Designing a nanobody against an ABM domain-containing protein from Agaricales

This site on an ABM domain-containing protein from Agaricales poses a mixed chemical problem. Its helices, strands and loops place greasy side chains close to charged ones, so a binder must cover the former without stranding the latter away from water or a partner. All structures and binding outcomes here are computed, and no binder has been made or measured.

Target sequence: MGGFEDVPAQTKSGRVITVATLKINPGKEAYFEELITTTKNHALSDKEPGTFTYRTTRVLDKNGKPTGEYIIFEEYAGKAGFQEHAAQPPLQAIMAEKDVIASINLEFADEF

Starting nanobody: QVQLVESGGGLVQAEGSLRLSCLVSGDVPFSINIGWYRQAPGKQREFVARILLFDFINYADSVRGRFTISKDNSKKTLYLQMGSLQPEDTAVYYCRLAGRNDYWGQGTQVTVSS

Modelled complex:
Amino acid sequence: MGGFEDVPAQTKSGRVITVATLKINPGKEAYFEELITTTKNHALSDKEPGTFTYRTTRVLDKNGKPTGEYIIFEEYAGKAGFQEHAAQPPLQAIMAEKDVIASINLEFADEF
Amino acid sequence: QVQLVESGGGLVQAEGSLRLSCLVSGDVPFSINIGWYRQAPGKQREFVARILLFDFINYADSVRGRFTISKDNSKKTLYLQMGSLQPEDTAVYYCRLAGRNDYWGQGTQVTVSS
């Protein structure tokens, strides 16, 4: 499985922290929340020992109303932990959906 | 300082083929969300194909089976192999790199004659 070229190979902390920002197609938000909740529960289980943090959040506008954007805060045991997470069935199911994700951005960070 | 430069467009007869290229320069993630869009005269810009995280690929229904998207990470170049071209494929084709900011190329014209 490819597509990991932008993932840091090393960090000072030994962990890879990701901030994923997703826009979801209008009308697909509830379905996405179901899929990502399944992914979160799997990620925080004993099946993914290389995942330390998985927090699912809705982006809010100035009036506190959800915008249809999501931020997922994630933390892994290095690049290998991230790759192991990416291979899990719940995440694979989300990425295989053609009509749910409108756009995705991923930033990598290192804790200090 | 981020640039996307498309090339490979031109005039081609129906049933012909073209290969488009998009060279990405600048310090931006190349592997997260990069793709092709097109705009025909008098129409809204429409999605053609994209490569997402983990090399997931999506195609618009109108091009599935005829077009193939690919990339070369070492050259930071995105490709679109277009086959079985029809007059309806005539458009300006744009490369898009989506992320915190959206980056678009200037476009390359593809004209399919009957």

Numbering runs sequentially along each chain, with no antibody scheme. Each candidate is made from, and compared with, the current lead, initially the starting nanobody.

1. The binder's Phe54, in CDR2, sits among the target's Met1, Phe4, Phe82, Ala86, Leu91 and Met95, while its Phe56 lies against target Gln92, Met95 and Ala96. What is the expected outcome of Phe54→His with Phe56→Met? Probably greatly diminished binding. No reliable binding arrangement emerges. A more polar ring and a flexible chain may cover this greasy surface poorly, though neither edit can be blamed alone.

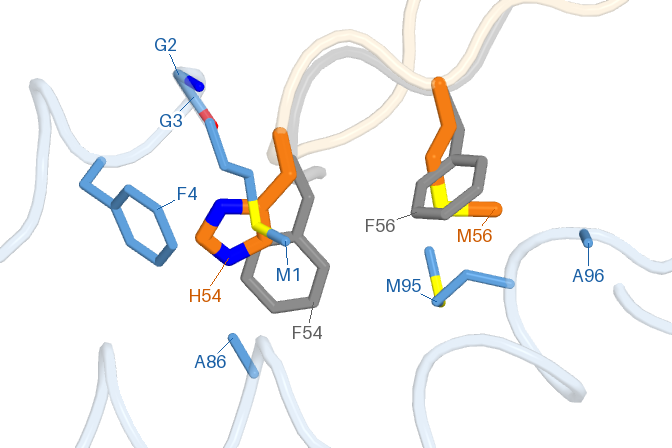
Phe54→His and Phe56→Met, with old side chains gray, new ones orange, and target residues including Phe4, Ala86 and Met95 blue. These views use one predicted model apiece and draw its polar contacts as dashes; the text goes by what most predictions agree on, which may be fewer bonds.

2. Could Phe54→Tyr alone, adding a hydroxyl to the ring that touches target Phe82 and Leu91, boost affinity? No, predicted binding falls sharply. The nanobody cannot be placed with confidence. Burying a hydroxyl may be costly in this version of the loop, but no contacts confirm that.

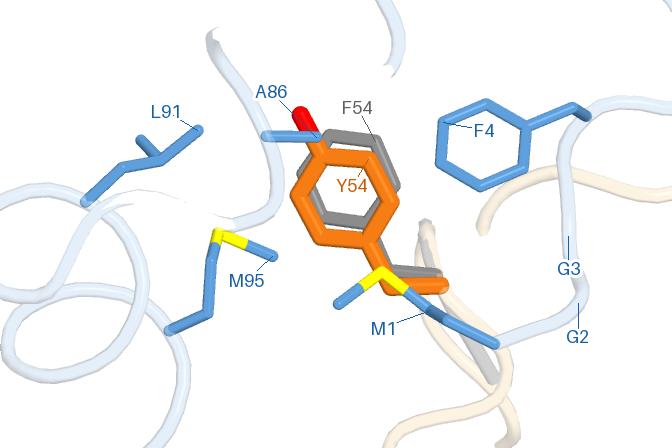
Phe54→Tyr with target Phe4, Ala86, Leu91 and Met95.

3. The binder's Leu52, in CDR2, rests on target Met95. Is Leu52→Ile likely to make the binder stickier? Yes, it is predicted to be stickier, and this candidate becomes the current lead. Ile52 meets target Ile104, and binder Arg100 gains contact with target Asn105. Binder Leu53 leaves target Ile104, and binder Ser31 loses its hydrogen bonds to target Glu5 and Asp6. Branching nearer the backbone may suit the target's strand well enough to outweigh those losses.

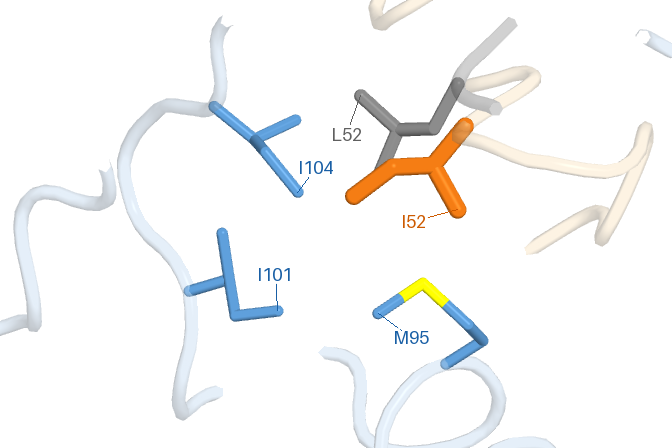
Leu52→Ile with target Met95, Ile101 and Ile104.

4. The binder's Ser31, in CDR1, grazes target Gly3, Glu5 and Asp6, and its Gly99, in CDR3, skims target Ser103, Ile104 and Asn105. What should follow from Ser31→Met with Gly99→Pro? Much weaker predicted binding, with no dependable model of the complex. Methionine may be too bulky, or proline may distort CDR3.

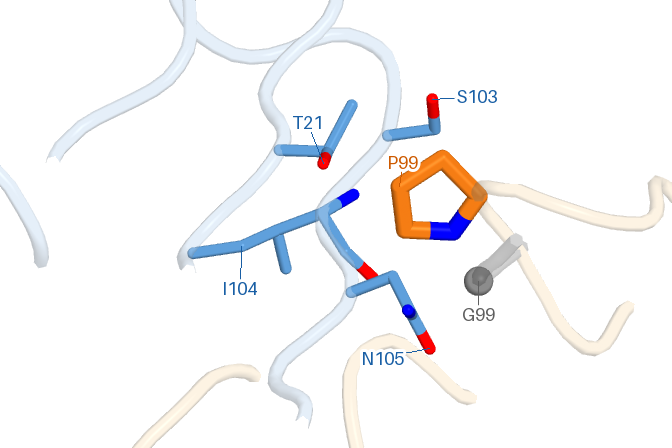
Gly99→Pro with target Ser103, Ile104 and Asn105.

5. The binder's Tyr59, in CDR2, only brushes target Lys98. Could Tyr59→Arg, together with Gly99→Pro beside the target's strand, strengthen binding? No, it is expected to weaken greatly, and the docking is uncertain. Proline is common to this candidate and the previous one, which casts suspicion on its rigid backbone without isolating it.

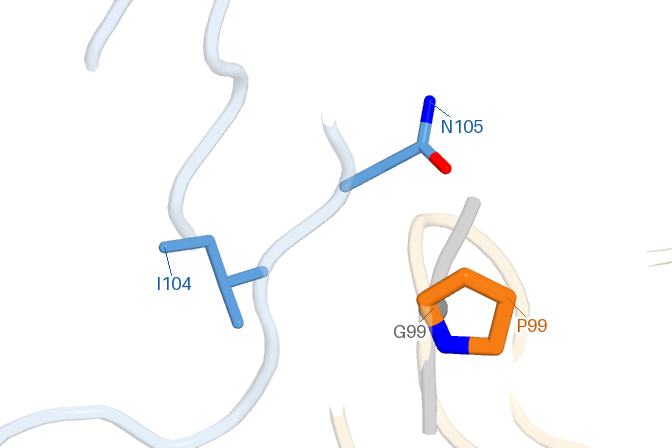
Gly99→Pro with target Ile104 and Asn105.

6. In the current lead, Phe54 touches target Met1, Phe4, Phe82, Ala86 and Leu91. Is Phe54→Tyr likely to make this Ile52-bearing binder stickier? No, predicted binding is about unchanged, and the edit is not kept. Tyr54 trades target Phe4 for Met95, and binder Leu53 regains target Ile104. The same edit fares far worse in candidate 2, so tolerance of the hydroxyl seems to depend on the surrounding loop.

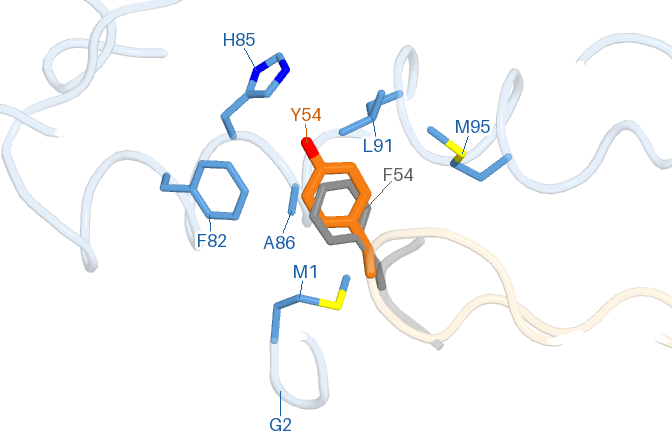
Phe54→Tyr with target Phe82, Ala86, Leu91 and Met95.

7. The binder's Ile52 leans on target Ile104. What is the expected effect of Ile52→Val? Probably diminished binding. Val52 touches target Met95 instead. Among other shifts, binder Asn58 and Arg100 lose their packing against target Lys98 and Asn105, although binder Ser31 regains a backbone hydrogen bond to target Asp6. Valine keeps the branching but is a carbon smaller, suggesting that both shape and reach matter.

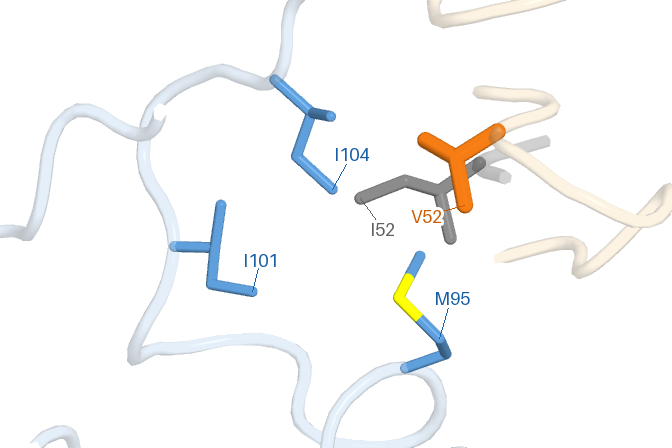
Ile52→Val with target Met95, Ile101 and Ile104.

8. The binder's Asn33, in CDR1, lightly touches target Ala102, Ser103 and Ile104, while its Phe56 now contacts target Met1, Gln92 and Met95. Could Asn33→His with Phe56→Tyr raise affinity? No, computed binding drops steeply. No trustworthy placement is found. Either the new ring by the strand or the hydroxyl by the helix might fit badly.

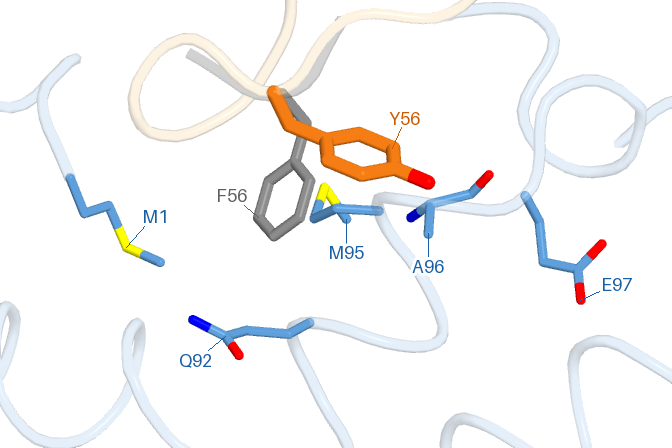
Phe56→Tyr with target Met1, Gln92 and Met95.

9. Is Phe56→Trp alone, enlarging the ring that lies on target Met1, Gln92 and Met95, likely to make the binder stickier? No, it is predicted to be far less sticky. Its contacts cannot be assigned reliably, but the fused rings may be too large for this spot on the helix.

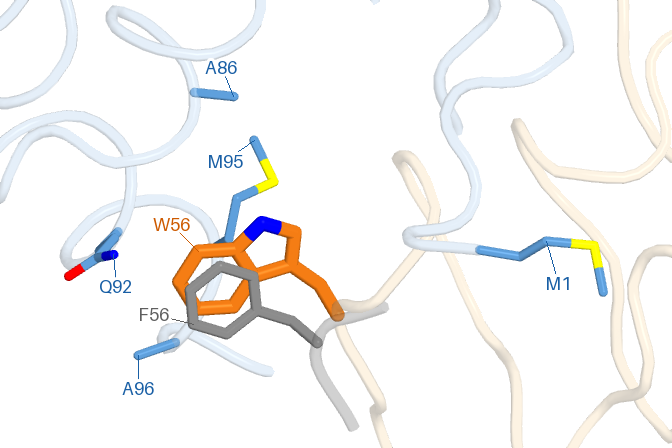
Phe56→Trp with target Gln92, Met95 and Ala96.

10. The binder's Asn58, in CDR2, lies against target Lys98. What outcome is expected from Asn58→Ser? Probably much poorer binding. The complex has no well-defined arrangement. Serine is also polar but shorter, so it may fail to reach the target loop.

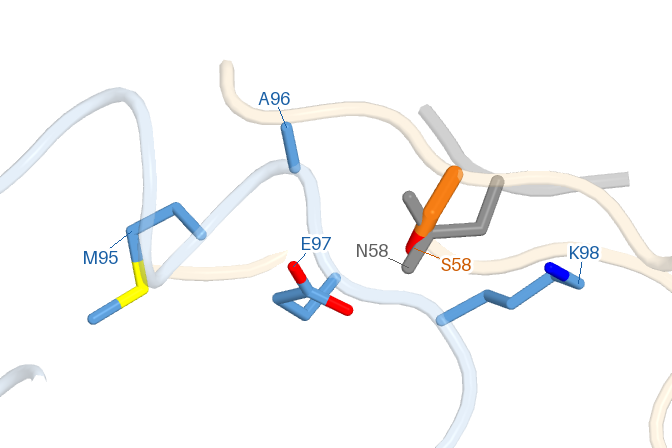
Asn58→Ser with target Met95, Glu97 and Lys98.

11. The binder's Arg100, in CDR3, rests on target Asn105 and forms a salt bridge with target Glu107. Could Arg100→Asn boost affinity? No, a large loss is predicted, with no credible binding geometry. A short, neutral amide cannot supply the salt bridge, which plausibly explains the loss.

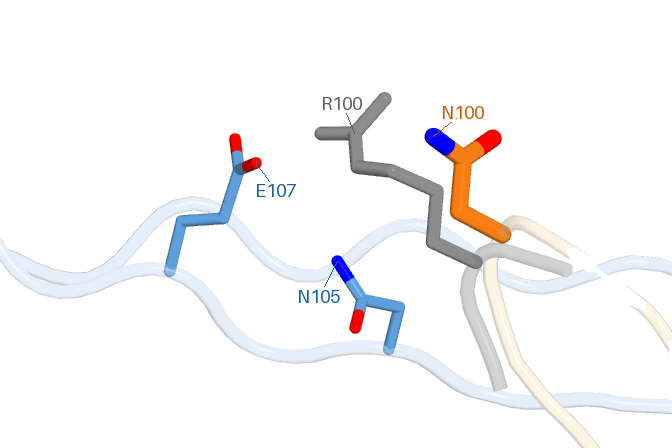
Arg100→Asn with target Asn105 and Glu107.

12. Is Phe56→Tyr, at target Gln92 and Met95, combined with Arg100→Met, at target Asn105 and Glu107, likely to give a stickier binder? No, modelled binding is far weaker, and the placement is unresolved. Methionine keeps much of arginine's length without its charge, but the tyrosine could also be responsible.

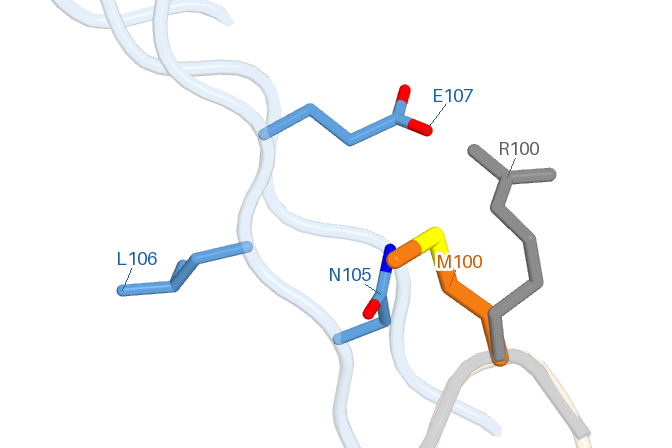
Arg100→Met with target Asn105, Leu106 and Glu107.

13. The binder's Leu53, in CDR2, spans target Met95 and Leu106. What is the expected result of Leu53→Gly? Probably severely diminished binding. No convincing complex appears. Removing the side chain may leave a gap between helix and strand and loosen the binder's loop.

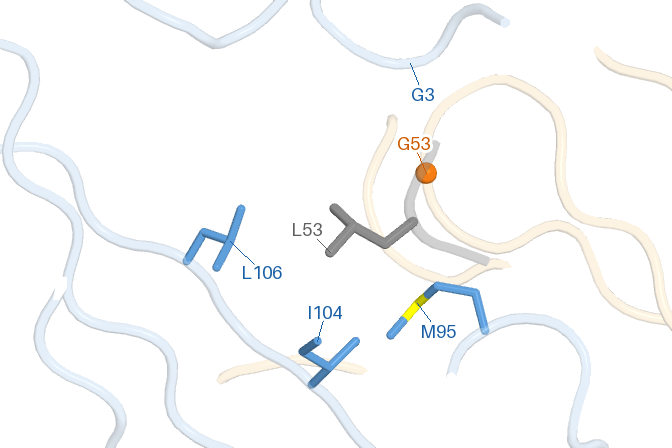
Leu53→Gly with target Met95, Ile104 and Leu106.

14. The binder's Asn33 and Gly99 make only glancing contact along the target strand from Ala102 to Asn105. Could Asn33→Trp with Gly99→Asn increase affinity? No, the pair is predicted to reduce it. Trp33 covers target Ile101 through Ile104, and Asn99 meets target Asn105. However, binder Ile32, Ile52 and Asn58 lose contact with target Asn105, Ile104 and Lys98, respectively. The added bulk may displace more useful packing.

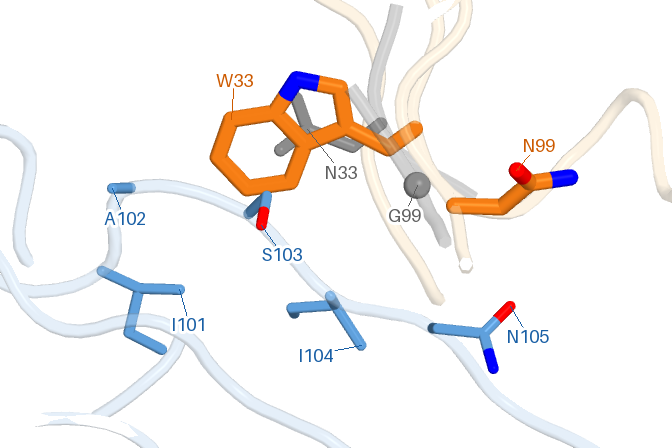
Asn33→Trp and Gly99→Asn with target Ile101 through Asn105.

15. The binder's Pro29, in CDR1, grazes target Asp6, while its Phe54 nestles among target residues including Phe4, Phe82 and Leu91. Is Pro29→His with Phe54→Val likely to make it stickier? No, far less sticky is the prediction, and the docking remains unsettled. Valine probably cannot fill the ring's space, though the histidine may contribute.

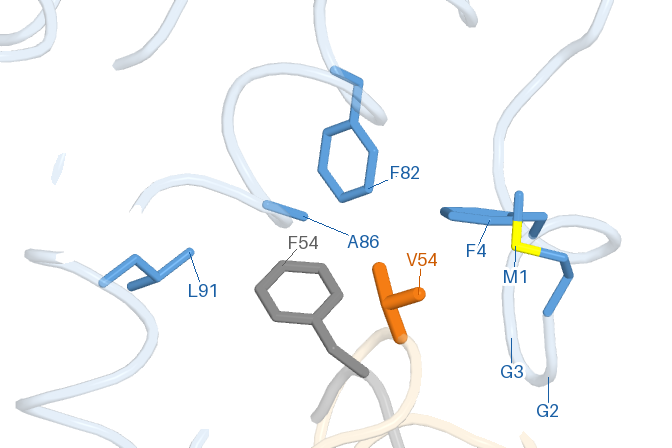
Phe54→Val with target Phe4, Phe82, Ala86 and Leu91.

16. What is the expected outcome of Pro29→Ser with Gly99→Asn, at positions that just brush target Asp6 and Ser103 through Asn105? Probably improved binding, and both edits enter the current lead. Ser29 still only grazes target Asp6, while Asn99 settles against target Asn105. Binder Ile32 loses that same partner, and binder Phe54 and Phe56 leave target Met1. A more flexible CDR1 or the new strand contact may help, but their shares cannot be separated.

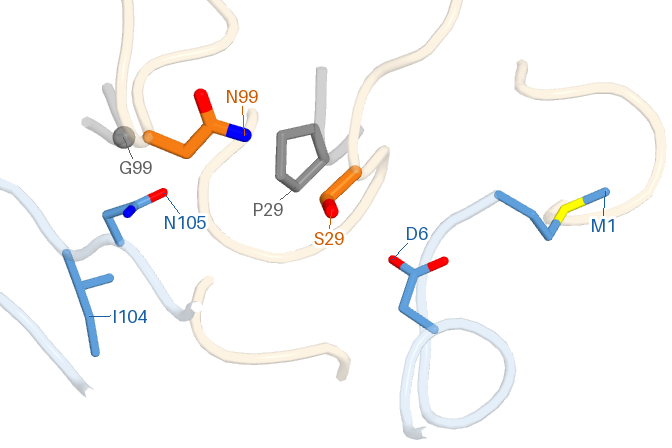
Pro29→Ser and Gly99→Asn with target Asp6, Ile104 and Asn105.

17. The binder's Phe30, in CDR1, has marginal contact with target Asp6. Could Phe30→Trp boost affinity? Yes, predicted binding rises, and this candidate becomes the current lead. Trp30 merely skims target Glu5, so its own contacts do not explain the gain. Elsewhere, binder Asn33 hydrogen-bonds to the backbone of target Ala102, and binder Ile32 and Phe47 meet target Asn105 and Lys98. Binder Phe54 leaves target Phe82, while target Asn105 loses its packing with binder Asn99 and its hydrogen bond to binder Arg100's backbone. The larger ring may act indirectly, shifting how the nanobody sits.

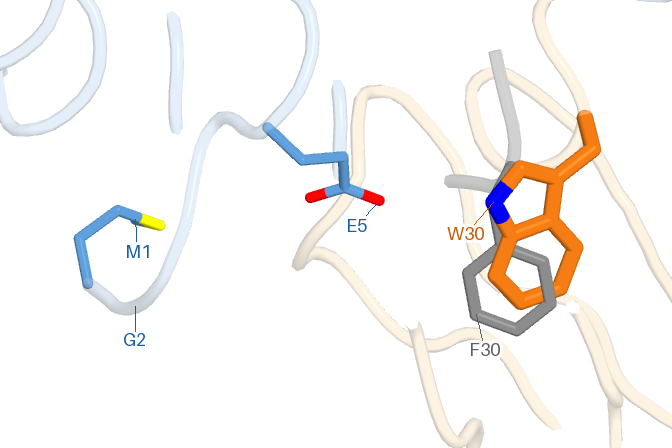
Phe30→Trp with target Met1, Gly2 and Glu5.

18. The binder's Ile32, in CDR1, lies along target Ile104, Asn105 and Leu106. Is Ile32→Leu likely to make the binder stickier? Yes, it is computed to be stickier, and the edit is kept. Leu32 has the same partners, while binder Leu53 loses target Leu106. Moving the branch outward may improve the fit, though the contacts show no clear cause.

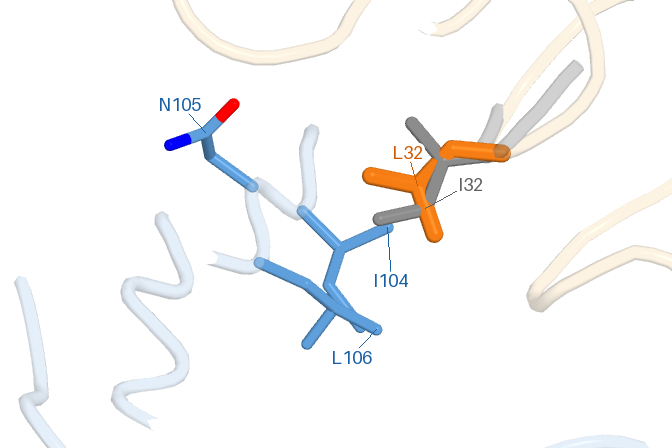
Ile32→Leu with target Ile104, Asn105 and Leu106.

Candidate 18 is the best overall. It carries Pro29→Ser, Phe30→Trp, Ile32→Leu, Leu52→Ile and Gly99→Asn, and is predicted to bind far better than the starting nanobody.

Final sequence: QVQLVESGGGLVQAEGSLRLSCLVSGDVSWSLNIGWYRQAPGKQREFVARIILFDFINYADSVRGRFTISKDNSKKTLYLQMGSLQPEDTAVYYCRLANRNDYWGQGTQVTVSS

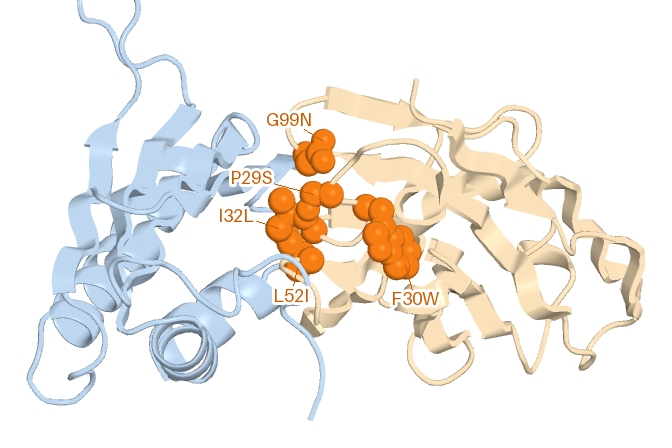
The final complex, with the target pale blue, the binder pale orange and side chains that differ from the start as orange spheres.

For this target, the predictions favor a hydrophobic center of closely fitted side chains. In the confidently modelled final complex, binder Leu32 covers the target strand from Ile104 to Leu106, and binder Ile52, preferred over leucine and valine, bridges target Met95, Ile101 and Ile104. Binder Leu53 and Phe56 also converge on target Met95. Binder position 54 appears to need a six-membered aromatic ring, although its partners shift to target Phe4, Asp6 and Leu106.

Around that center, the predictions favor complementary polar groups. Binder Arg100, Lys71 and Asp61 form salt bridges with target Glu107, Glu5 and Lys98, respectively. Binder Ser29 and Ser31 hydrogen-bond to target Asp6 and Glu5, and the amides of binder Asn33 and Asn58 reach the target's backbone. Tryptophan is favored at binder position 30 despite little direct contact.

The predictions argue against shortening the binder's side chains at 52, 53 or 58, enlarging 56 to tryptophan, or removing the charge at 100. Proline at 99 and rings at 33 also look unfavorable, though that evidence comes only from paired edits.